Side chains at the interface of a PqqD minibinder

The surface covered by this binder consists mainly of beta strands, together with nearby loops and a helical patch, on coenzyme PQQ synthesis protein D (PqqD) from Bacillota. The 77-residue minibinder pairs its own strand with one of the target's and lays two helices across the neighbouring side chains.

Target sequence: MKLKNGIVTNSIDGESFAIATGEASKSFNGLIKNNPTAAYIFELLKTEQTEESIVKAMMDKYEVDEATVKADVNELLNLLKSKNLIEE

Starting binder sequence: SPLAEVFIYDPNAPEEERRRDSRRFLNALLDVIRRERARLRRRPDRGLREFVRILRDAARETVRDNPALLPVYLASQ

In silico complex, binder last:
């Protein structure tokens, strides 16, 4: 899975914004304001990922327990899928 | 605090839903544009300038598609 084409991101001072343009905007127009944790997951999703590969990358970057990471990753992926922002 | 806030509208949704959601979307865009333009005035940044341009284009398109939002757009200029 990865972000759909036409999602443009900018990350400054730990804040991240993403906007859907082009093909991703055909059925909706979207702006996403990410916290720092979600911003890192968004960067990973610029390339093909699995839920497992995202969880692993999160655990490597942050010293946080696996259950917390899995919950955060699952929550964000479900949100993005519900908004049709993920290409599976 | 939430991981992400999502502001979207579906241009194919029923008109009442579309009008409500496009207003929320436009307000969120204009808020981000205002903050990031202030940053650009203090420190030029090519990537941020391009991002702000994209957001401004999206705001204009939103008003074009939803003309009732023109006063909201103009008040933010």
């Amino acid at each position: 899975m990865k972000l759909k084409n036409g999602i443009v991101t900018n990350s400054i001072d730990g804040e991240s914004f993403a906007i859907a343009t082009g093909e991703a905007s055909k059925s909706f127009n979207g702006l996403i304001k990410n916290n720092p944790t979600a911003a890192y997951i968004f960067e990973l999703l610029k390339t093909e990922q699995t839920e497992e590969s995202i969880v692993k990358a999160m655990m490597d970057k942050y010293e946080v327990d696996e259950a917390t990471v899995k919950a955060d990753v699952n929550e964000l992926l479900n949100l993005l899928k519900s908004k049709n922002l993920i290409e599976e | 605090s939430p991981l992400a806030e999502v502001f979207i509208y579906d241009p194919n949704a029923p008109e009442e839903e579309r009008r409500r959601d496009s207003r929320r979307f436009l307000n969120a865009l204009l808020d981000v544009i205002r903050r990031e333009r202030a940053r650009l005035r203090r420190r030029p940044d090519r990537g941020l300038r391009e991002f702000v341009r994209i957001l401004r284009d999206a705001a204009r398109e939103t008003v074009r598609d939803n003309p009732a939002l023109l006063p909201v757009y103009l008040a933010s200029q």

All structures and binding changes here are computational predictions, not observations. Each step makes one replacement in the parent, the best design up to that point, and the parent stays the same unless a replacement is said to be carried forward.

1. Q: Binder Phe51, in helix 2, rests against target Val8, Thr9, Asn10 and Phe17. Will the target be bound less tightly after Phe51Leu? A: Yes, less tightly, the model predicts. Leucine keeps Asn10 and Phe17 but no longer reaches Val8 or Thr9. Although binder Leu55 now meets Phe17, the smaller footprint, with no new hydrogen bond to compensate, may explain the loss.

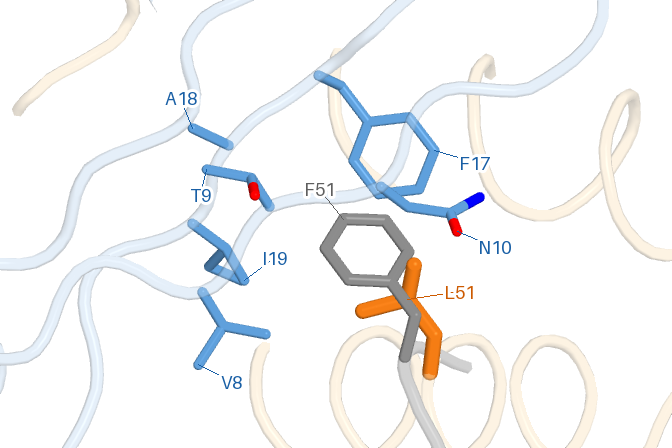
Phe51Leu is shown with the old side chain in gray, the new one in orange, and target residues including Val8, Thr9, Asn10 and Phe17 in blue. Dashes in these pictures mark polar contacts in a single prediction; the text goes by what most predictions agree on, which may be fewer bonds.

2. Q: Binder Leu29, in helix 1, lies against target Leu31. How does Leu29Lys change binding? A: It erodes predicted binding severely. The binder cannot be placed reliably on the target, so no new contacts can be described. A likely reason is the cost of pulling a charged side chain out of water to face a nonpolar leucine.

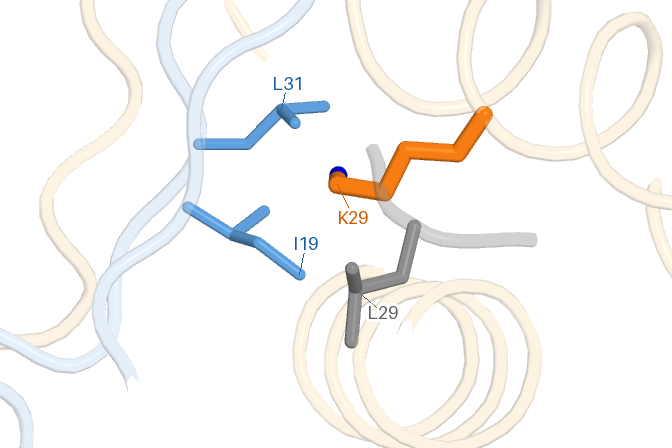
Leu29Lys is shown beside target Ile19 and Leu31.

3. Q: Binder Arg35, in helix 1, sits near another positive charge, target Lys33. How does binding shift, if at all, with Arg35Trp? A: It shows no real shift in the prediction. Tryptophan leans on target Phe17 and removes the like-charge pairing, but binder Asp31 loses its salt bridge to Lys33. The gains and the loss may cancel.

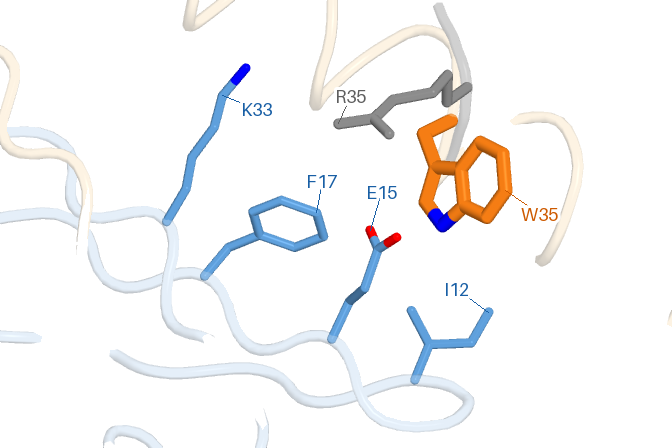
Arg35Trp appears with target Ile12, Glu15, Phe17 and Lys33.

4. Q: Binder Glu36, in helix 1, holds its negative charge close to target Glu15. Judge Glu36Ile: does binding drop? A: No, predicted binding climbs sharply. Isoleucine settles against target Ile12, binder Arg35 forms a salt bridge with Glu15, and the backbone of binder Gly47 hydrogen-bonds to target Asn10. Along the binder's strand, Val6 trades target Ile32 and Lys83 for Phe28, and Phe7 leaves target Lys33. The gain probably comes from exchanging a repelled acid for a side chain that suits nonpolar Ile12. Glu36Ile is carried forward.

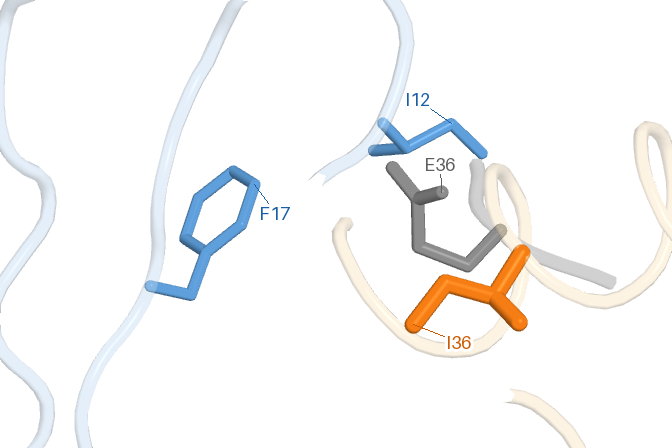
Glu36Ile is drawn next to target Ile12 and Phe17.

5. Q: Ile8, in the binder's strand, touches target Phe28 and Gly30. Does Ile8Ser leave binding unchanged? A: No, computed binding goes up. Serine keeps only Phe28, while binder Phe25 and Ile54 both gain contact with target Ile19, and Ile54 leaves target Thr21. The local contacts do not explain the gain, though shedding a bulky nonpolar side chain may let the helices seat differently. Ile8Ser is carried forward, making the parent Ile8Ser+Glu36Ile.

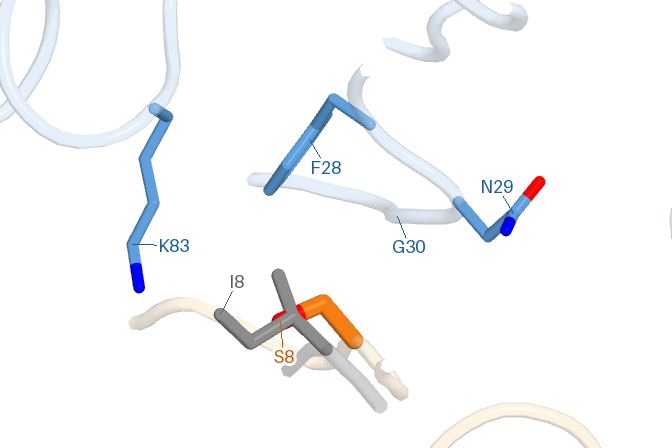
Ile8Ser is shown among target Phe28, Asn29, Gly30 and Lys83.

6. Q: In this parent, binder Arg35 lies along target Ile12 and forms salt bridges with Asp13 and Glu15. Does Arg35Leu affect how the target is bound? A: It doesn't appear to in the model. Leucine only grazes Ile12 and cannot make either salt bridge. Those charge pairs may be worth little overall, as is common where water competes for them.

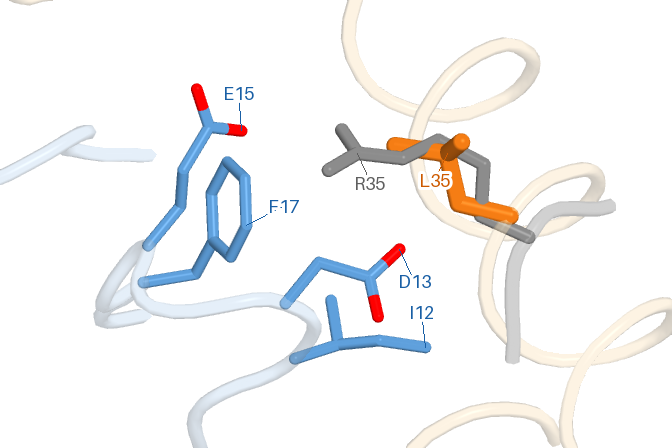
Arg35Leu appears beside target Ile12, Asp13, Glu15 and Phe17.

7. Q: Ala4, in the binder's strand, makes only glancing contact with target Ile32, Lys33, Asn34, Leu76 and Leu79. Will the target be bound less tightly after Ala4Thr? A: No, it is predicted to be bound about equally tightly. Threonine fits against Ile32. A small, uncharged residue that suits strands seems to be accommodated here without adding much.

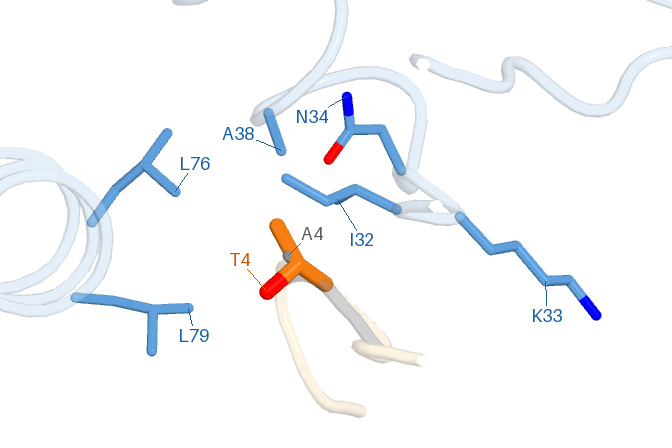
Ala4Thr is drawn with target Ile32, Lys33, Asn34, Ala38, Leu76 and Leu79.

8. Q: Binder Phe25, in helix 1, spreads over target Ile19, Asn29, Gly30 and Leu31. Briefly, what does Phe25Leu do to binding? A: It leaves modelled binding much as it is. Leucine retains Gly30 and Leu31, and binder Phe7 now presses on Leu31 too. The wider reach of the aromatic ring appears dispensable.

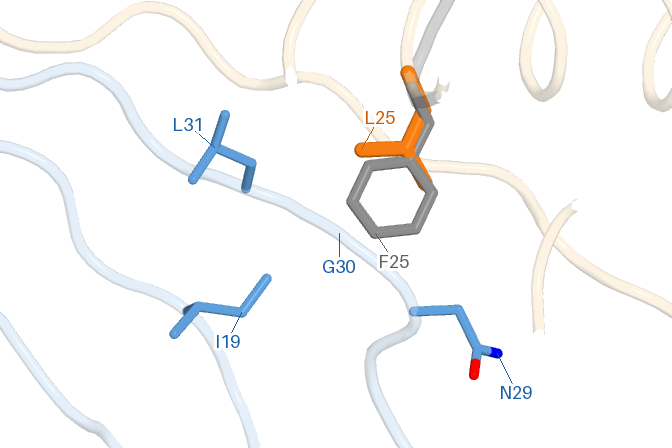
Phe25Leu is shown with target Ile19, Asn29, Gly30 and Leu31.

9. Q: Binder Leu48, in helix 2, contacts target Asn10. Can you say how binding shifts, if at all, with Leu48Tyr? A: It is not expected to shift appreciably. Tyrosine keeps Asn10, reaches target Ile12 and hydrogen-bonds to the backbone of target Ser11. Binder Arg35 also bonds to the Ile12 backbone, but binder Gly47 loses its bond to Asn10. That loss, and the cost of taking polar groups out of water, may offset the additions.

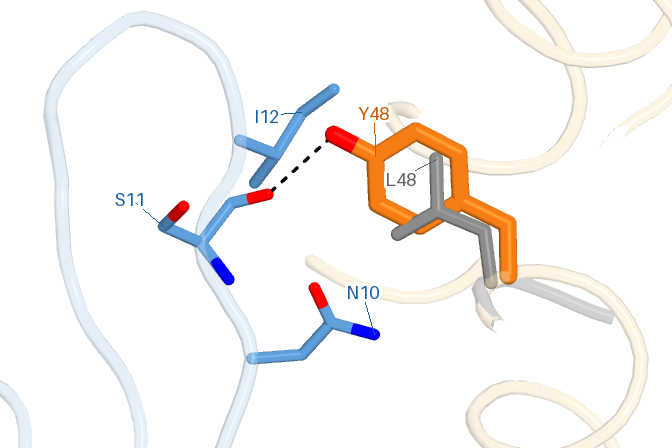
Leu48Tyr appears alongside target Asn10, Ser11 and Ile12.

10. Q: Binder Arg39, in helix 1, leans on target Ile12. Judge Arg39Phe: does binding drop? A: No, predicted binding holds steady. The ring touches target Ile12 and Asp13. Target Lys33 regains contact with binder Phe7 and a salt bridge with binder Asp31, but also has the positive charge of binder Arg35 nearby. Either an arginine's carbon chain or a ring seems adequate beside Ile12.

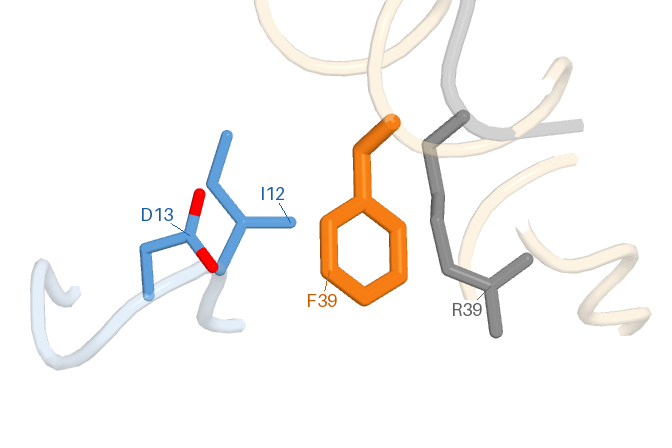
Arg39Phe is drawn beside target Ile12 and Asp13.

11. Q: Binder Ala28, in helix 1, just brushes target Leu31. Does Ala28Val leave binding unchanged? A: Yes, essentially unchanged, as computed. Valine makes fuller contact with Leu31, while binder Leu29 loses its own. One nonpolar contact apparently substitutes for another.

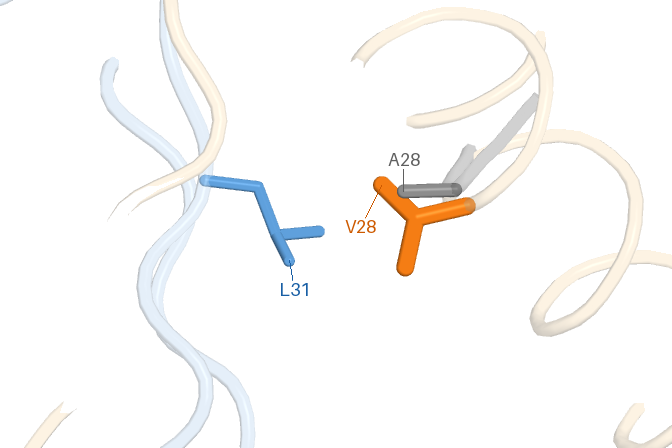
Ala28Val is shown next to target Leu31.

12. Q: Binder Phe51 now covers target Val8, Thr9, Asn10, Phe17 and Ile19. Does Phe51Thr affect binding? A: The prediction suggests not. Threonine keeps Phe17 and hydrogen-bonds to Asn10, which loses its bond to binder Gly47. Binder Ile36 reaches Phe17, and binder Phe7 and Asp31 engage target Lys33. These additions may make up for the missing ring. Leucine in step 1 offers no side-chain hydrogen bond, but it also sits in a different parent, so the comparison is imperfect.

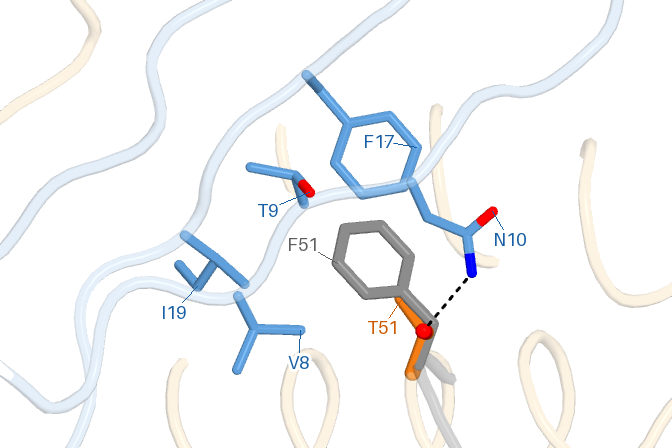
Phe51Thr appears with target Val8, Thr9, Asn10, Phe17 and Ile19.

13. Q: Pro11, in the loop after the binder's strand, scarcely reaches target Asn29. Will the target be bound less tightly after Pro11Leu? A: No, about equally tightly in the model. Leucine likewise only skims Asn29, so this position probably lies too far toward the rim to matter much.

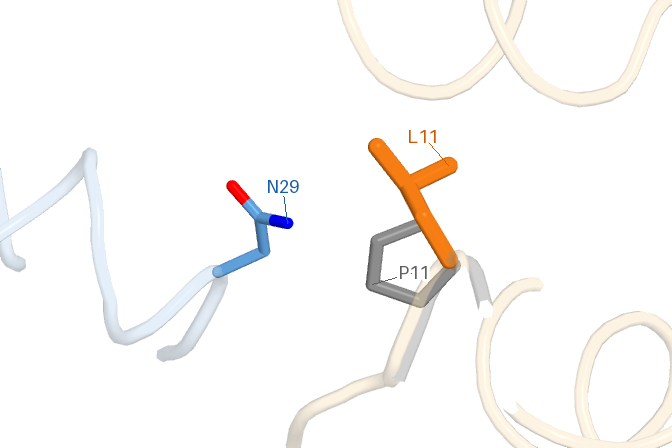
Pro11Leu is drawn near target Asn29.

14. Q: Leu3, in the loop before the binder's strand, touches target Thr37, Asp72 and Glu75 and shares a backbone hydrogen bond with target Asn35. In short, how does Leu3Gln change binding? A: It leaves predicted binding about where it is. Glutamine preserves the Asn35 bond and hydrogen-bonds to Glu75 and the backbone of Asp72. On this polar patch, hydrogen bonding seems a fair exchange for nonpolar contact.

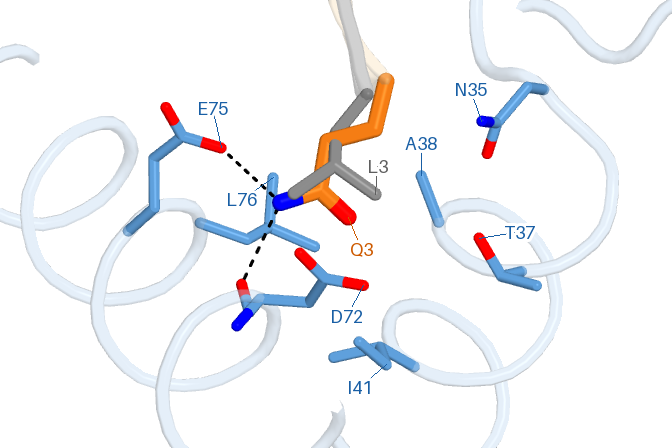
Leu3Gln is shown among target residues including Asn35, Thr37, Asp72 and Glu75.

15. Q: Binder Ala4 lightly touches target Ile32, Lys33 and Asn34 on a strand, and Leu76 and Leu79 on a helix. How does binding shift, if at all, with Ala4Asp? A: It is predicted to shift downward. Aspartate lies against target Lys33, Asn34 and Asn35, making a backbone hydrogen bond with Lys33. Binder Pro2 moves onto target Glu75, Leu76 and Leu79, while binder Leu3 loses its bond to Asn35 and its contacts with target Thr37 and Asp72. The charge may be unwelcome in alanine's partly nonpolar niche, forcing this end of the binder to rearrange.

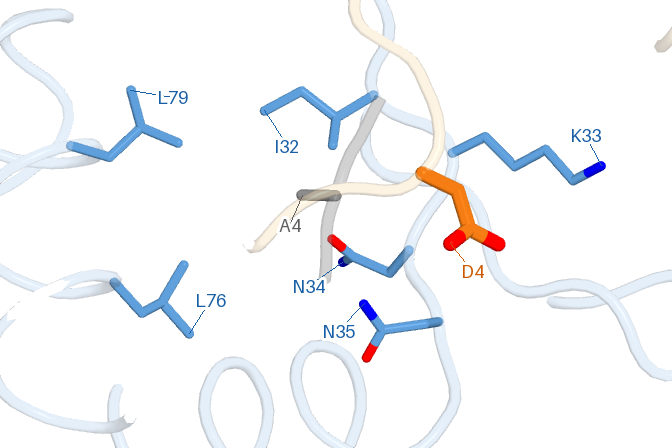
Ala4Asp appears with target Ile32, Lys33, Asn34, Asn35, Leu76 and Leu79.

16. Q: Binder Ile36 sits against target Ile12. Judge Ile36Met: does binding drop? A: No, computed binding holds steady. Methionine makes the same contact. Together with step 4, this suggests that being nonpolar and uncharged matters more here than exact shape.

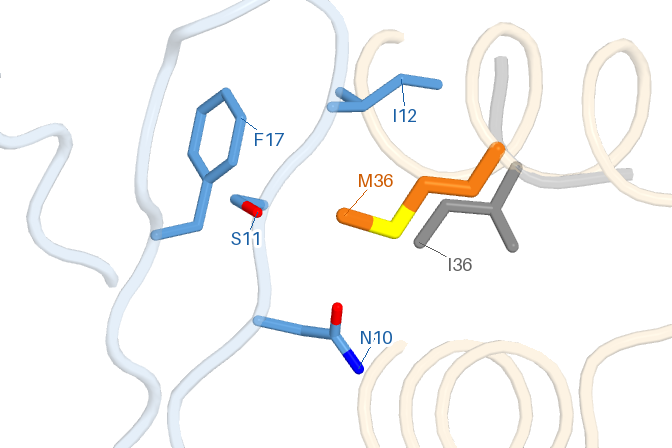
Ile36Met is drawn with target Asn10, Ser11, Ile12 and Phe17.

17. Q: Ser8, in the binder's strand, contacts target Phe28. Does Ser8Asn leave binding unchanged? A: Yes, the model finds about the same binding. Asparagine also rests on Phe28. Both compact polar residues seem to suit this site better than isoleucine, although their contacts do not show why.

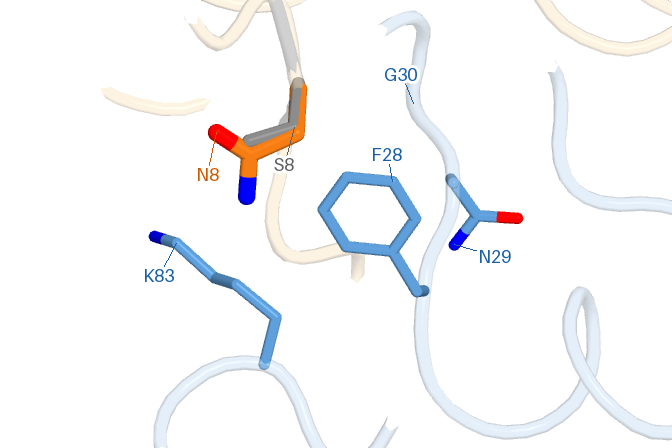
Ser8Asn is shown beside target Phe28, Asn29, Gly30 and Lys83.

18. Q: The ring of binder Phe25 meets target Ile19, Asn29, Gly30 and Leu31. Does Phe25His affect how the target is bound? A: It doesn't appear to, going by the prediction. Histidine retains only Gly30. As with leucine in step 8, contacts disappear at no clear cost, suggesting that this side chain contributes less than its footprint implies.

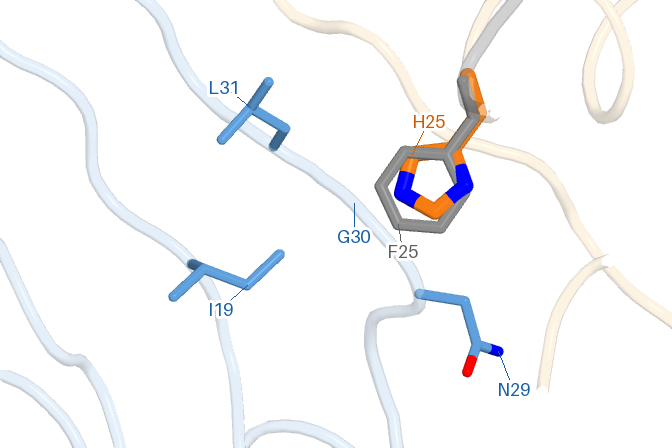
Phe25His appears next to target Ile19, Asn29, Gly30 and Leu31.

The best design in the series is Ile8Ser+Glu36Ile, which ranks far above the starting binder in predicted binding and has a confidently modelled interface.

Final binder sequence: SPLAEVFSYDPNAPEEERRRDSRRFLNALLDVIRRIRARLRRRPDRGLREFVRILRDAARETVRDNPALLPVYLASQ

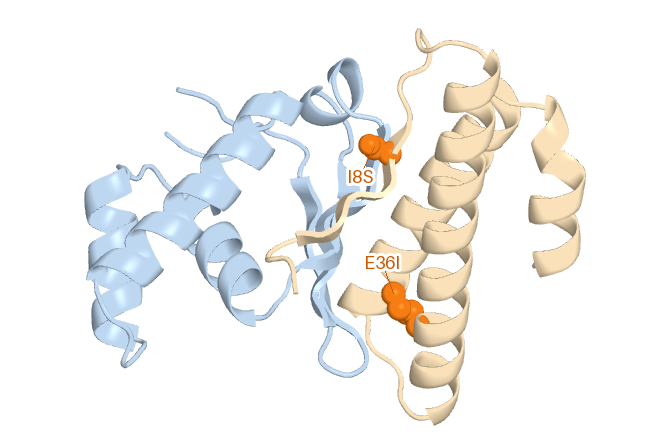
The whole final complex is shown with the target in pale blue, the binder in pale orange, and the changed side chains, Ser8 and Ile36, as orange spheres.

The predictions favor a binder that pairs its strand with the target's and covers the nonpolar side chains nearby. The backbones of binder Leu3, Glu5, Phe7 and Tyr9 bond to target Asn35, Lys33, Leu31 and Asn29, respectively. Helix 1 does best with a nonpolar residue at position 36, isoleucine or methionine, against target Ile12, and with nonpolar cover for target Leu31, supplied by Leu29. Binder position 8 favors serine or asparagine over isoleucine. At position 51, phenylalanine spans the target strands around Asn10 and Phe17, and a hydrogen-bonding threonine does about as well in the final design.

The replacements to avoid, by these predictions, are lysine at binder position 29, aspartate at 4 and, at least in the starting design, leucine at 51. Glutamate at 36, near target Glu15, is also strongly disfavored. Binder positions 3, 11, 25, 28, 35, 39 and 48 tolerate the replacements tried, with no clear reward for extra contacts. Keeping ill-matched charges away from the target's nonpolar patches appears to count for more than enlarging the interface.